Side-chain preferences of a minibinder against a Bacteroidales DUF2185 protein

The target, a DUF2185 domain-containing protein from Bacteroidales, had the sequence: MKLKEEQKNKSVLTTSYVLTNGSPVTFVLYDEDGDWQLFGEEDVTDDEDAYLVSVDEILEMEPALRKLPDLQPGQAATREKDSTRWFIVEEEK

The starting design, a 93-residue minibinder, had the sequence: SRPNMSKAERMARGIKKILINNNEAFIKVLEKIENEKHKAKIEEIIKKLKDLLTKTLGATKLKEIFKLMKEGIKVILEAQDLIEKIEEEEAAQ

Predicted structure:
């Protein structure tokens, strides 16, 4: 699944650093439940740092996500904050 | 609807699964390598991943899990690069 092809109103999990501070999204997880989790470089310390947003909202805030590769559940991708090139953390077995 | 897990619990579970999946994938790669010098190089990286996985499974705080995830991603990318170099060396023989 590519994030840009997901349902626009679907909730995804992200951080206050991404939403409030404008931190670049540098790590994306497509989890085993088919849910998306999107992180910047900042450490998440507890539940208060975690927020739900729509797919549509996060794609507008972080255009680099439109270049995210196809991920299977349980896969993740990472990038350098100054690059739009994503690296899959685990390739297909 | 309301999840059975907090947002922080969902993040922690997803991160742990990424590390587990990558550890399993690299163990499978090691089993396919027959050259003992190449095997030793891969074993060193798998040891780093196993150590990180043990720490992650024992971690109870999201901050520590995130720190271990960042270390794990770096090791995974190093492992991917090393495997590519080994494949090039074997092709040149």
């Amino acid at each position: 699944m590519k994030l840009k092809e997901e349902q626009k109103n679907k909730s995804v999990l992200t951080t206050s650093y991404v939403l409030t501070n404008g931190s670049p999204v540098t790590f994306v997880l497509y989890d085993e439940d088919g849910d998306w989790q999107l992180f910047g470089e900042e450490d998440v310390t507890d539940d208060e740092d975690a927020y739900l947003v729509s797919v549509d909202e996060i794609l507008e805030m972080e255009p680099a996500l439109r270049k995210l590769p196809d991920l299977q559940p349980g896969q993740a991708a990472t990038r350098e904050k100054d690059s739009t090139r994503w690296f899959i953390v685990e390739e297909e077995k | 609807s309301r999840p059975n897990m907090s947002k922080a619990e969902r993040m922690a579970r997803g991160i742990k699964k990424i590390l587990i999946n990558n550890n399993e994938a690299f163990i499978k790669v090691l089993e396919k390598i027959e050259n003992e010098k190449h095997k030793a190089k891969i074993e060193e990286i798998i040891k780093k991943l196993k150590d990180l996985l043990t720490k992650t499974l024992g971690a109870t705080k999201l901050k520590e899990i995130f720190k271990l995830m960042k270390e794990g991603i770096k090791v995974i990318l190093e492992a991917q690069d090393l495997i590519e170099k080994i494949e090039e060396e074997e092709a040149a023989q």

The site combined nonpolar side chains on the target's strands, including L13, F27, L29 and F39, with acidic stretches at D31–D35 and E41–D47. The binder lay against it through helices 1 and 3. Every structure and binding effect described here was predicted by computation, and none was measured. Each candidate was built from and compared with the working design, the best variant up to that point.

(1) K70F and I76L, both in helix 3, made predicted binding far weaker. The binder's K70 had formed a salt bridge with target D43 and a hydrogen bond to the E41 backbone, while its I76 had rested against target V89. No reliable complex emerged. Phenylalanine can supply neither polar interaction, a plausible cause, although the mutations were not separated. The starting design was retained.

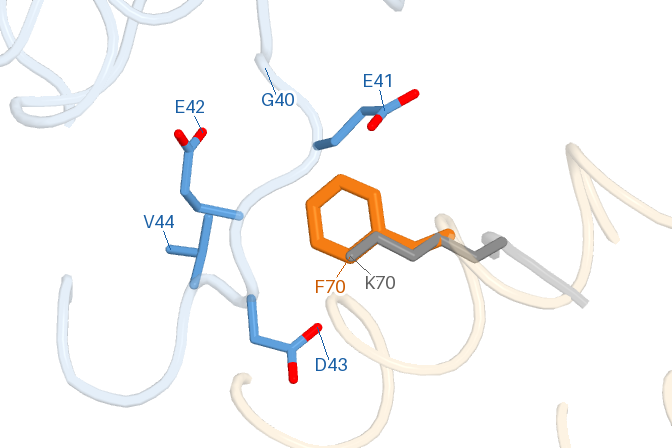
K70F is shown near target E41 and D43, with the old side chain gray, the new one orange and target residues blue. Each close-up shows one of several predicted models, with close polar atoms joined by dashes; the description keeps to bonds found in a majority of the models.

(2) With N21R and N22D in helix 1, predicted affinity decreased sharply, and the pair was dropped. Binder N21 had hydrogen-bonded to the backbone of target G74, and binder N22 had touched target V89 and E90. The candidate could not be placed with confidence, so repulsion between the new aspartate and E90 remained only a possibility.

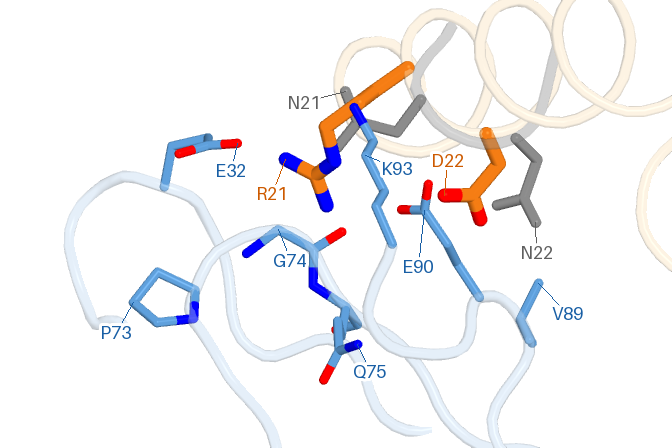
N21R and N22D are overlaid on the earlier design's pose, near target E32, G74, V89 and E90.

(3) M11G in helix 1, with I76V and L77F in helix 3, greatly weakened predicted binding. Binder M11 had nestled among target L13, F39, V44 and A50, whereas I76 had met target V89 and L77 had only grazed target T78 and F87. Glycine would leave the methionine's nonpolar pocket empty, which may explain the result, but the model was too uncertain to confirm this. None of the mutations was kept.

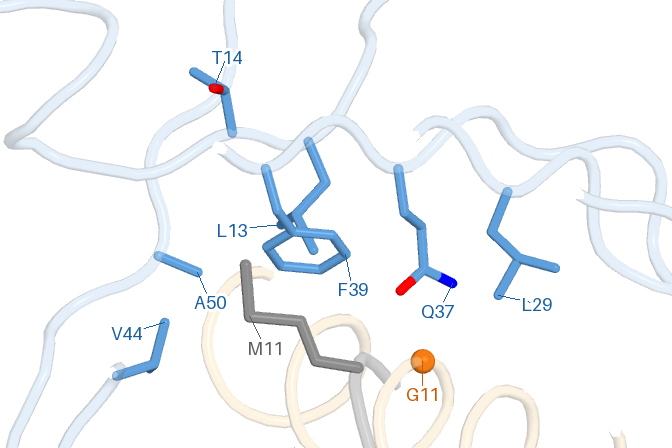
M11G is shown among target L13, F39, V44 and A50.

(4) N21I in helix 1 and F66N in helix 3 increased predicted affinity, giving a new working design. The isoleucine lay against target E32, replacing the hydrogen bond to G74. At binder position 66, asparagine gave up the ring's contact with target F39 but hydrogen-bonded to D43 and the V44 backbone. Elsewhere, binder M11 gained a backbone hydrogen bond to target Q37, and binder R10 lost its salt bridge with target D35. The new polar bonds may have outweighed the losses, but neither mutation could be credited alone.

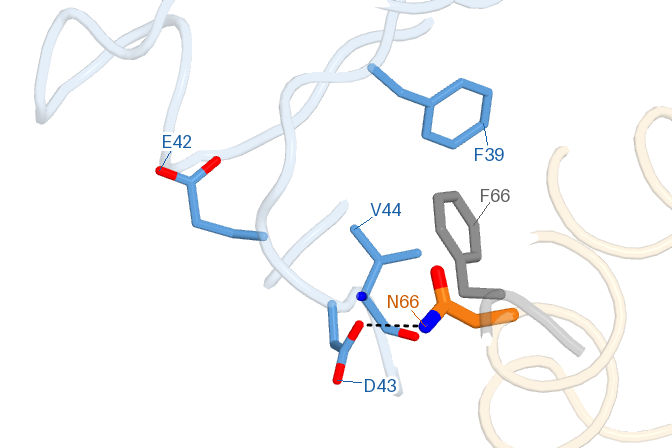
F66N is shown beside target F39, D43 and V44.

(5) The candidate carrying S1H and K63Q was predicted to bind far more weakly and was set aside. S1, in the binder's N-terminal loop, had made no persistent contact, and K63 in helix 3 had touched target T45. No dependable arrangement was found. Losing a positive charge near the acidic loop might have mattered, but the old contacts did not explain so large an effect.

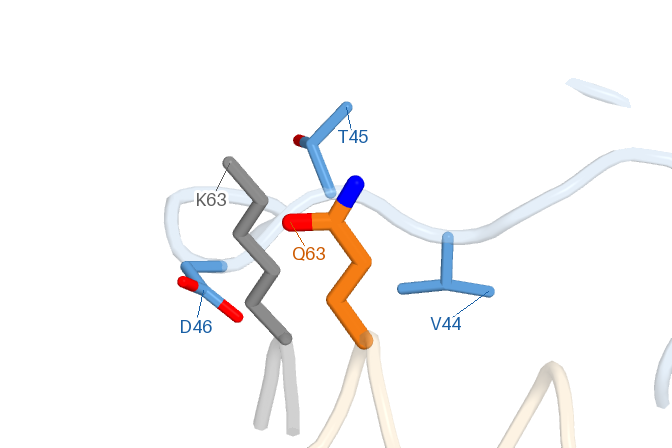
K63Q is shown with target V44, T45 and D46.

(6) I18F, alone in helix 1, strengthened predicted binding and was carried forward. Isoleucine had contacted target L29 and G74, whereas phenylalanine reached F27, L29 and A76. The larger ring probably covered this nonpolar strand surface more fully. Binder R10 also recovered its salt bridge with target D35, although backbone hydrogen bonds to target Q37 and D47 were lost.

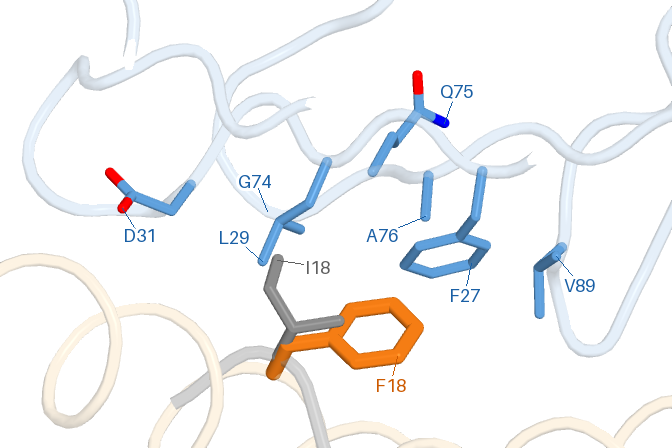
I18F is shown near target F27, L29, G74 and A76.

(7) R10D in helix 1 and K63R in helix 3 brought a large decrease in predicted affinity, and neither was retained. Binder R10 had paired with target D35, and binder K63 had lain against target T45. The new complex was unresolved, but since K63R preserved charge, placing an aspartate opposite D35 seemed the likelier liability.

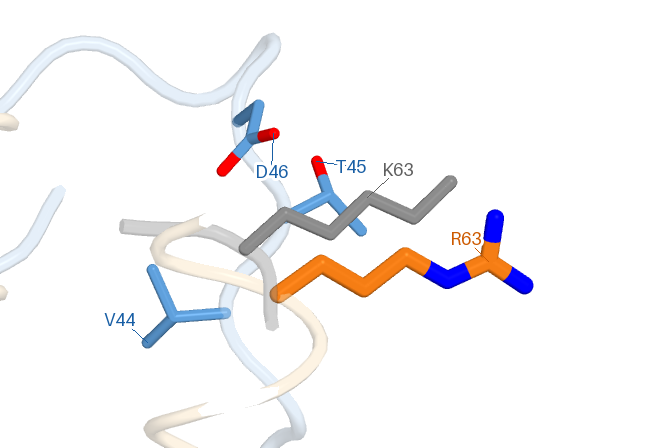
K63R is shown alongside target V44, T45 and D46.

(8) K7H in helix 1 left predicted affinity essentially unchanged. Histidine kept the lysine's contacts with target L13, A50 and L52 and lost the one with Y51, suggesting that this largely nonpolar patch did not depend on the lysine's charge. The working design kept K7.

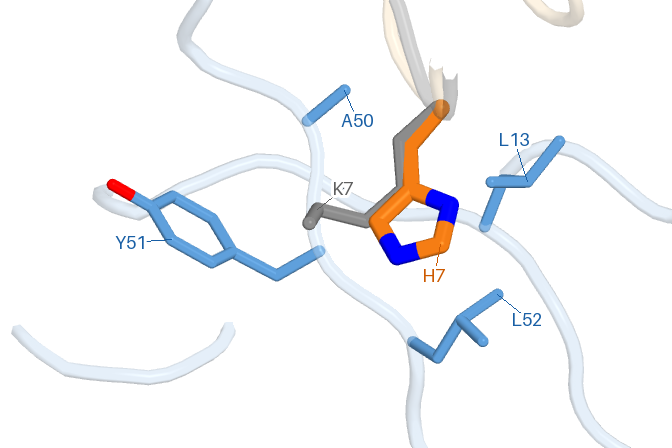
K7H is shown against target L13, A50, Y51 and L52.

(9) After L62E and K70E in helix 3, predicted binding was much weaker, and the candidate was discarded. Binder L62 had made nonpolar contact with target V44, and binder K70 had donated hydrogen bonds to the target backbone at G40 and E41. No trustworthy placement was obtained. Glutamate suits neither role, and the added negative charges were probably repelled by the acidic loop.

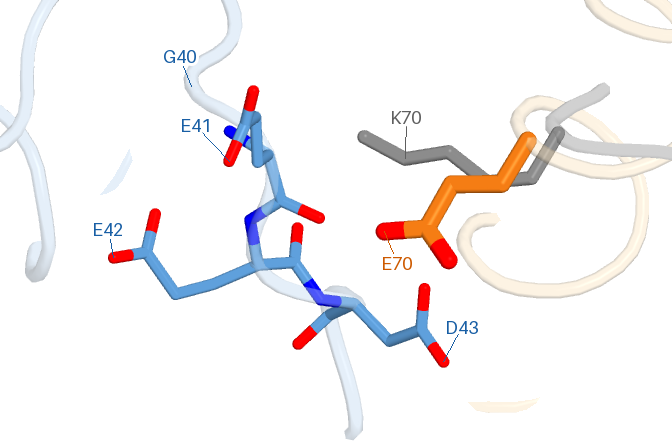
K70E is overlaid on the earlier design's pose, near target G40, E41, E42 and D43.

(10) Combining M11L and R13Y in helix 1 with M69Y in helix 3 decreased predicted affinity steeply, so the working design stood. Binder M11 had touched target L13, T14, Q37, F39 and A50, R13 had formed a salt bridge with target D33, and M69 had covered target F27 and F39. The loss of that charge pair, or a poorer fit of branched and aromatic side chains in place of flexible methionines, could have contributed. Without a reliable structure, these explanations stayed tentative.

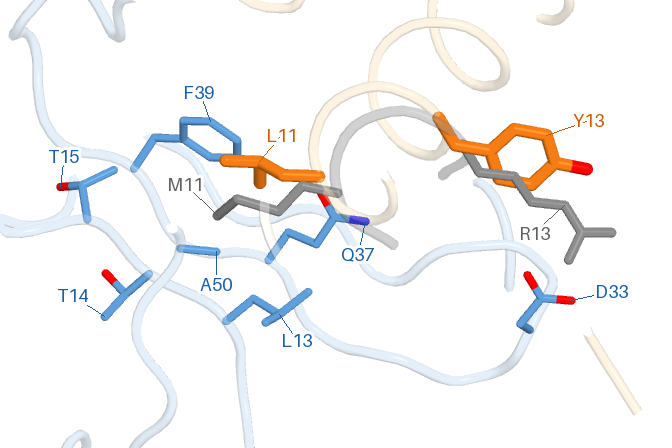
M11L and R13Y are shown with target L13, D33, Q37 and F39.

(11) K7P and I21N in helix 1, together with N66H in helix 3, gave stronger predicted binding, and all entered the working design. Proline, often tolerated near the start of a helix, retained contact with target A50 and L52. The restored N21 now hydrogen-bonded to target E32. Histidine kept the bond to the target's V44 backbone while also touching F39 and D43, and binder K70 regained its salt bridge with D43. A ring able to hydrogen-bond may suit this boundary between nonpolar and acidic surfaces, though its contribution was not isolated.

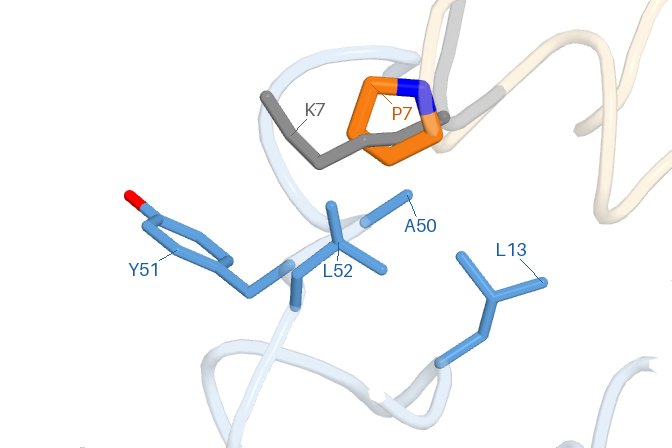
K7P is shown near target L13, A50, Y51 and L52.

(12) A25Y in helix 1 and H66D in helix 3 made no appreciable difference to predicted affinity and were not adopted. Tyrosine extended the alanine's contact with target E91 to E92, bonding to the latter's backbone. Aspartate kept the hydrogen bond to target V44 but lost F39 and sat close to the similarly charged D43. A gain at one position may have offset a cost at the other.

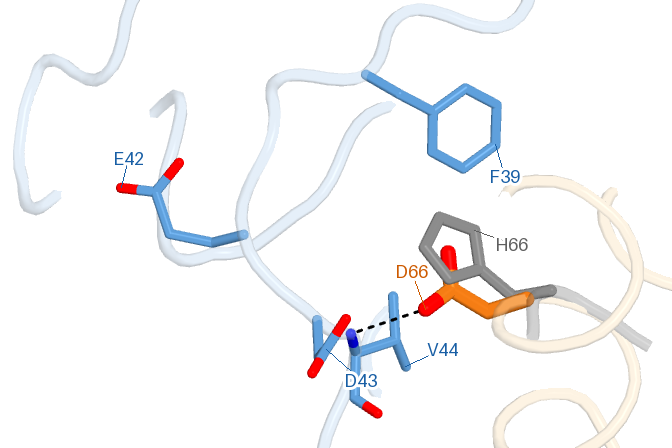
H66D is shown beside target F39, D43 and V44.

(13) R10Y and G14H in helix 1 weakened predicted binding, and both were rejected. Tyrosine exchanged the salt bridge with target D35 for hydrogen bonds to D31, D33 and D35. Histidine met target D31 and bonded to D33, where glycine had scarcely reached the surface. Meanwhile, binder P7 lost contact with target A50 and L52, suggesting that the added bulk shifted the helix at a cost the new bonds did not repay.

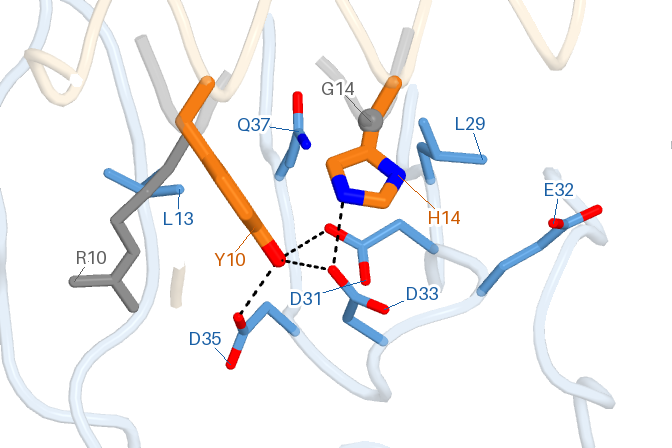
R10Y and G14H are shown with target L13, D31, D33 and D35.

(14) With K63T, H66F and K70R in helix 3, predicted binding stayed about level, and the working design was unchanged. Threonine preserved the contact with target T45. Phenylalanine still touched target F39, D43 and V44 but lacked the histidine's hydrogen bond. Arginine maintained the salt bridge with target D43 and bonded to the backbone from G40 to E42. Together, the replacements appeared to fill much the same roles as their predecessors.

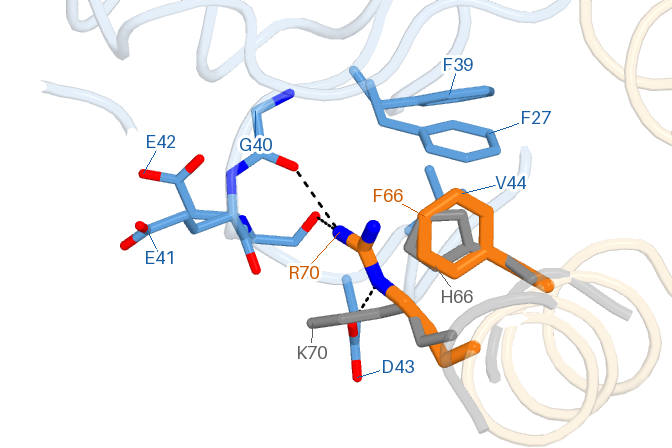
H66F and K70R are shown along target F39 to V44.

(15) G14N in helix 1 and E87Q in helix 3 caused a large fall in predicted affinity and were not kept. Binder position 87 had no lasting target contact in either form. The asparagine hydrogen-bonded to target D31 and D33, but binder M11, K17 and H66 lost polar interactions with target Q37, D33 and V44, respectively. As in candidate 13, a side chain at position 14 seemed to disturb the surrounding fit, although neither candidate tested it alone.

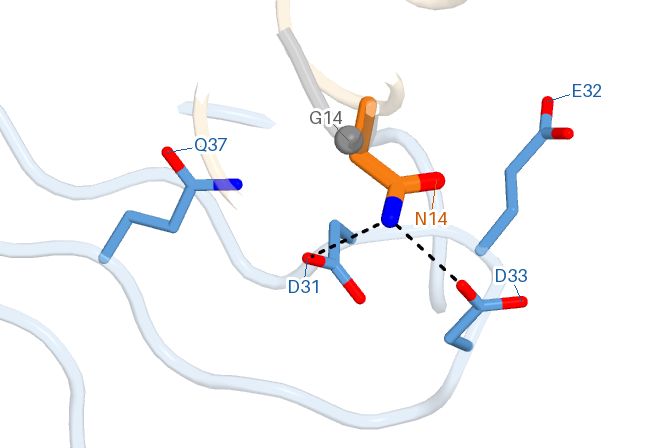
G14N is shown near target D31, D33 and Q37.

(16) F18Y in helix 1 and I76L in helix 3 increased predicted affinity, and both were adopted. Tyrosine kept the contacts with target L29 and A76, lost F27, and added G74, Q75 and a hydrogen bond to E90. Leucine touched target V89 as isoleucine had, and binder E84 gained contact with target K93. The tyrosine hydroxyl offered the more evident explanation, though leucine may have contributed. The presence of I76L here also pointed toward K70F as the problem in candidate 1.

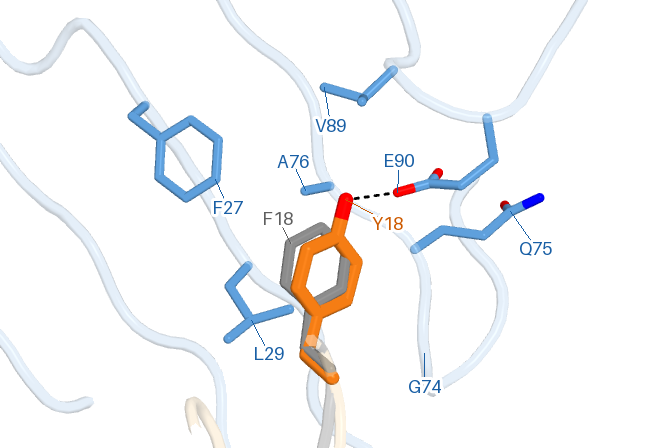
F18Y is shown among target F27, L29, A76 and E90.

Candidate 16 was the best design overall, with far stronger predicted binding than the start, from which it differed by K7P, I18Y, F66H and I76L. Its interface was modelled with confidence.

Its sequence was: SRPNMSPAERMARGIKKYLINNNEAFIKVLEKIENEKHKAKIEEIIKKLKDLLTKTLGATKLKEIHKLMKEGIKVLLEAQDLIEKIEEEEAAQ

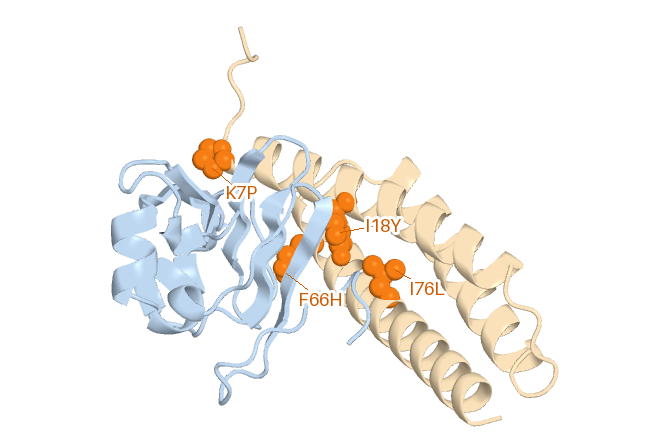
The whole final complex is shown with the target pale blue, the binder pale orange and side chains that differ from the start as orange spheres.

Overall, the predictions favored a nonpolar center bordered by positive charge. At the center, binder M11 and M69 covered the target's L13, F27 and F39 surface, while I73, L76 and L77 gathered around target V89. An aromatic ring at binder position 18 was the only improvement isolated by a single mutation, and the best design carried tyrosine there, bonded to target E90. At the border, binder R10, R13 and K17 paired with target D35 and D33, and either lysine or arginine at position 70 paired with target D43.

Binder positions 7 and 66 were more permissive, with proline and histidine in the favored combination. The predictions disfavored candidates that put acidic residues opposite the target's acidic stretches, removed the positive charge at binder position 10, 13 or 70, replaced M11, or added a side chain at G14. Because those changes all came with other mutations, each caution remained an inference.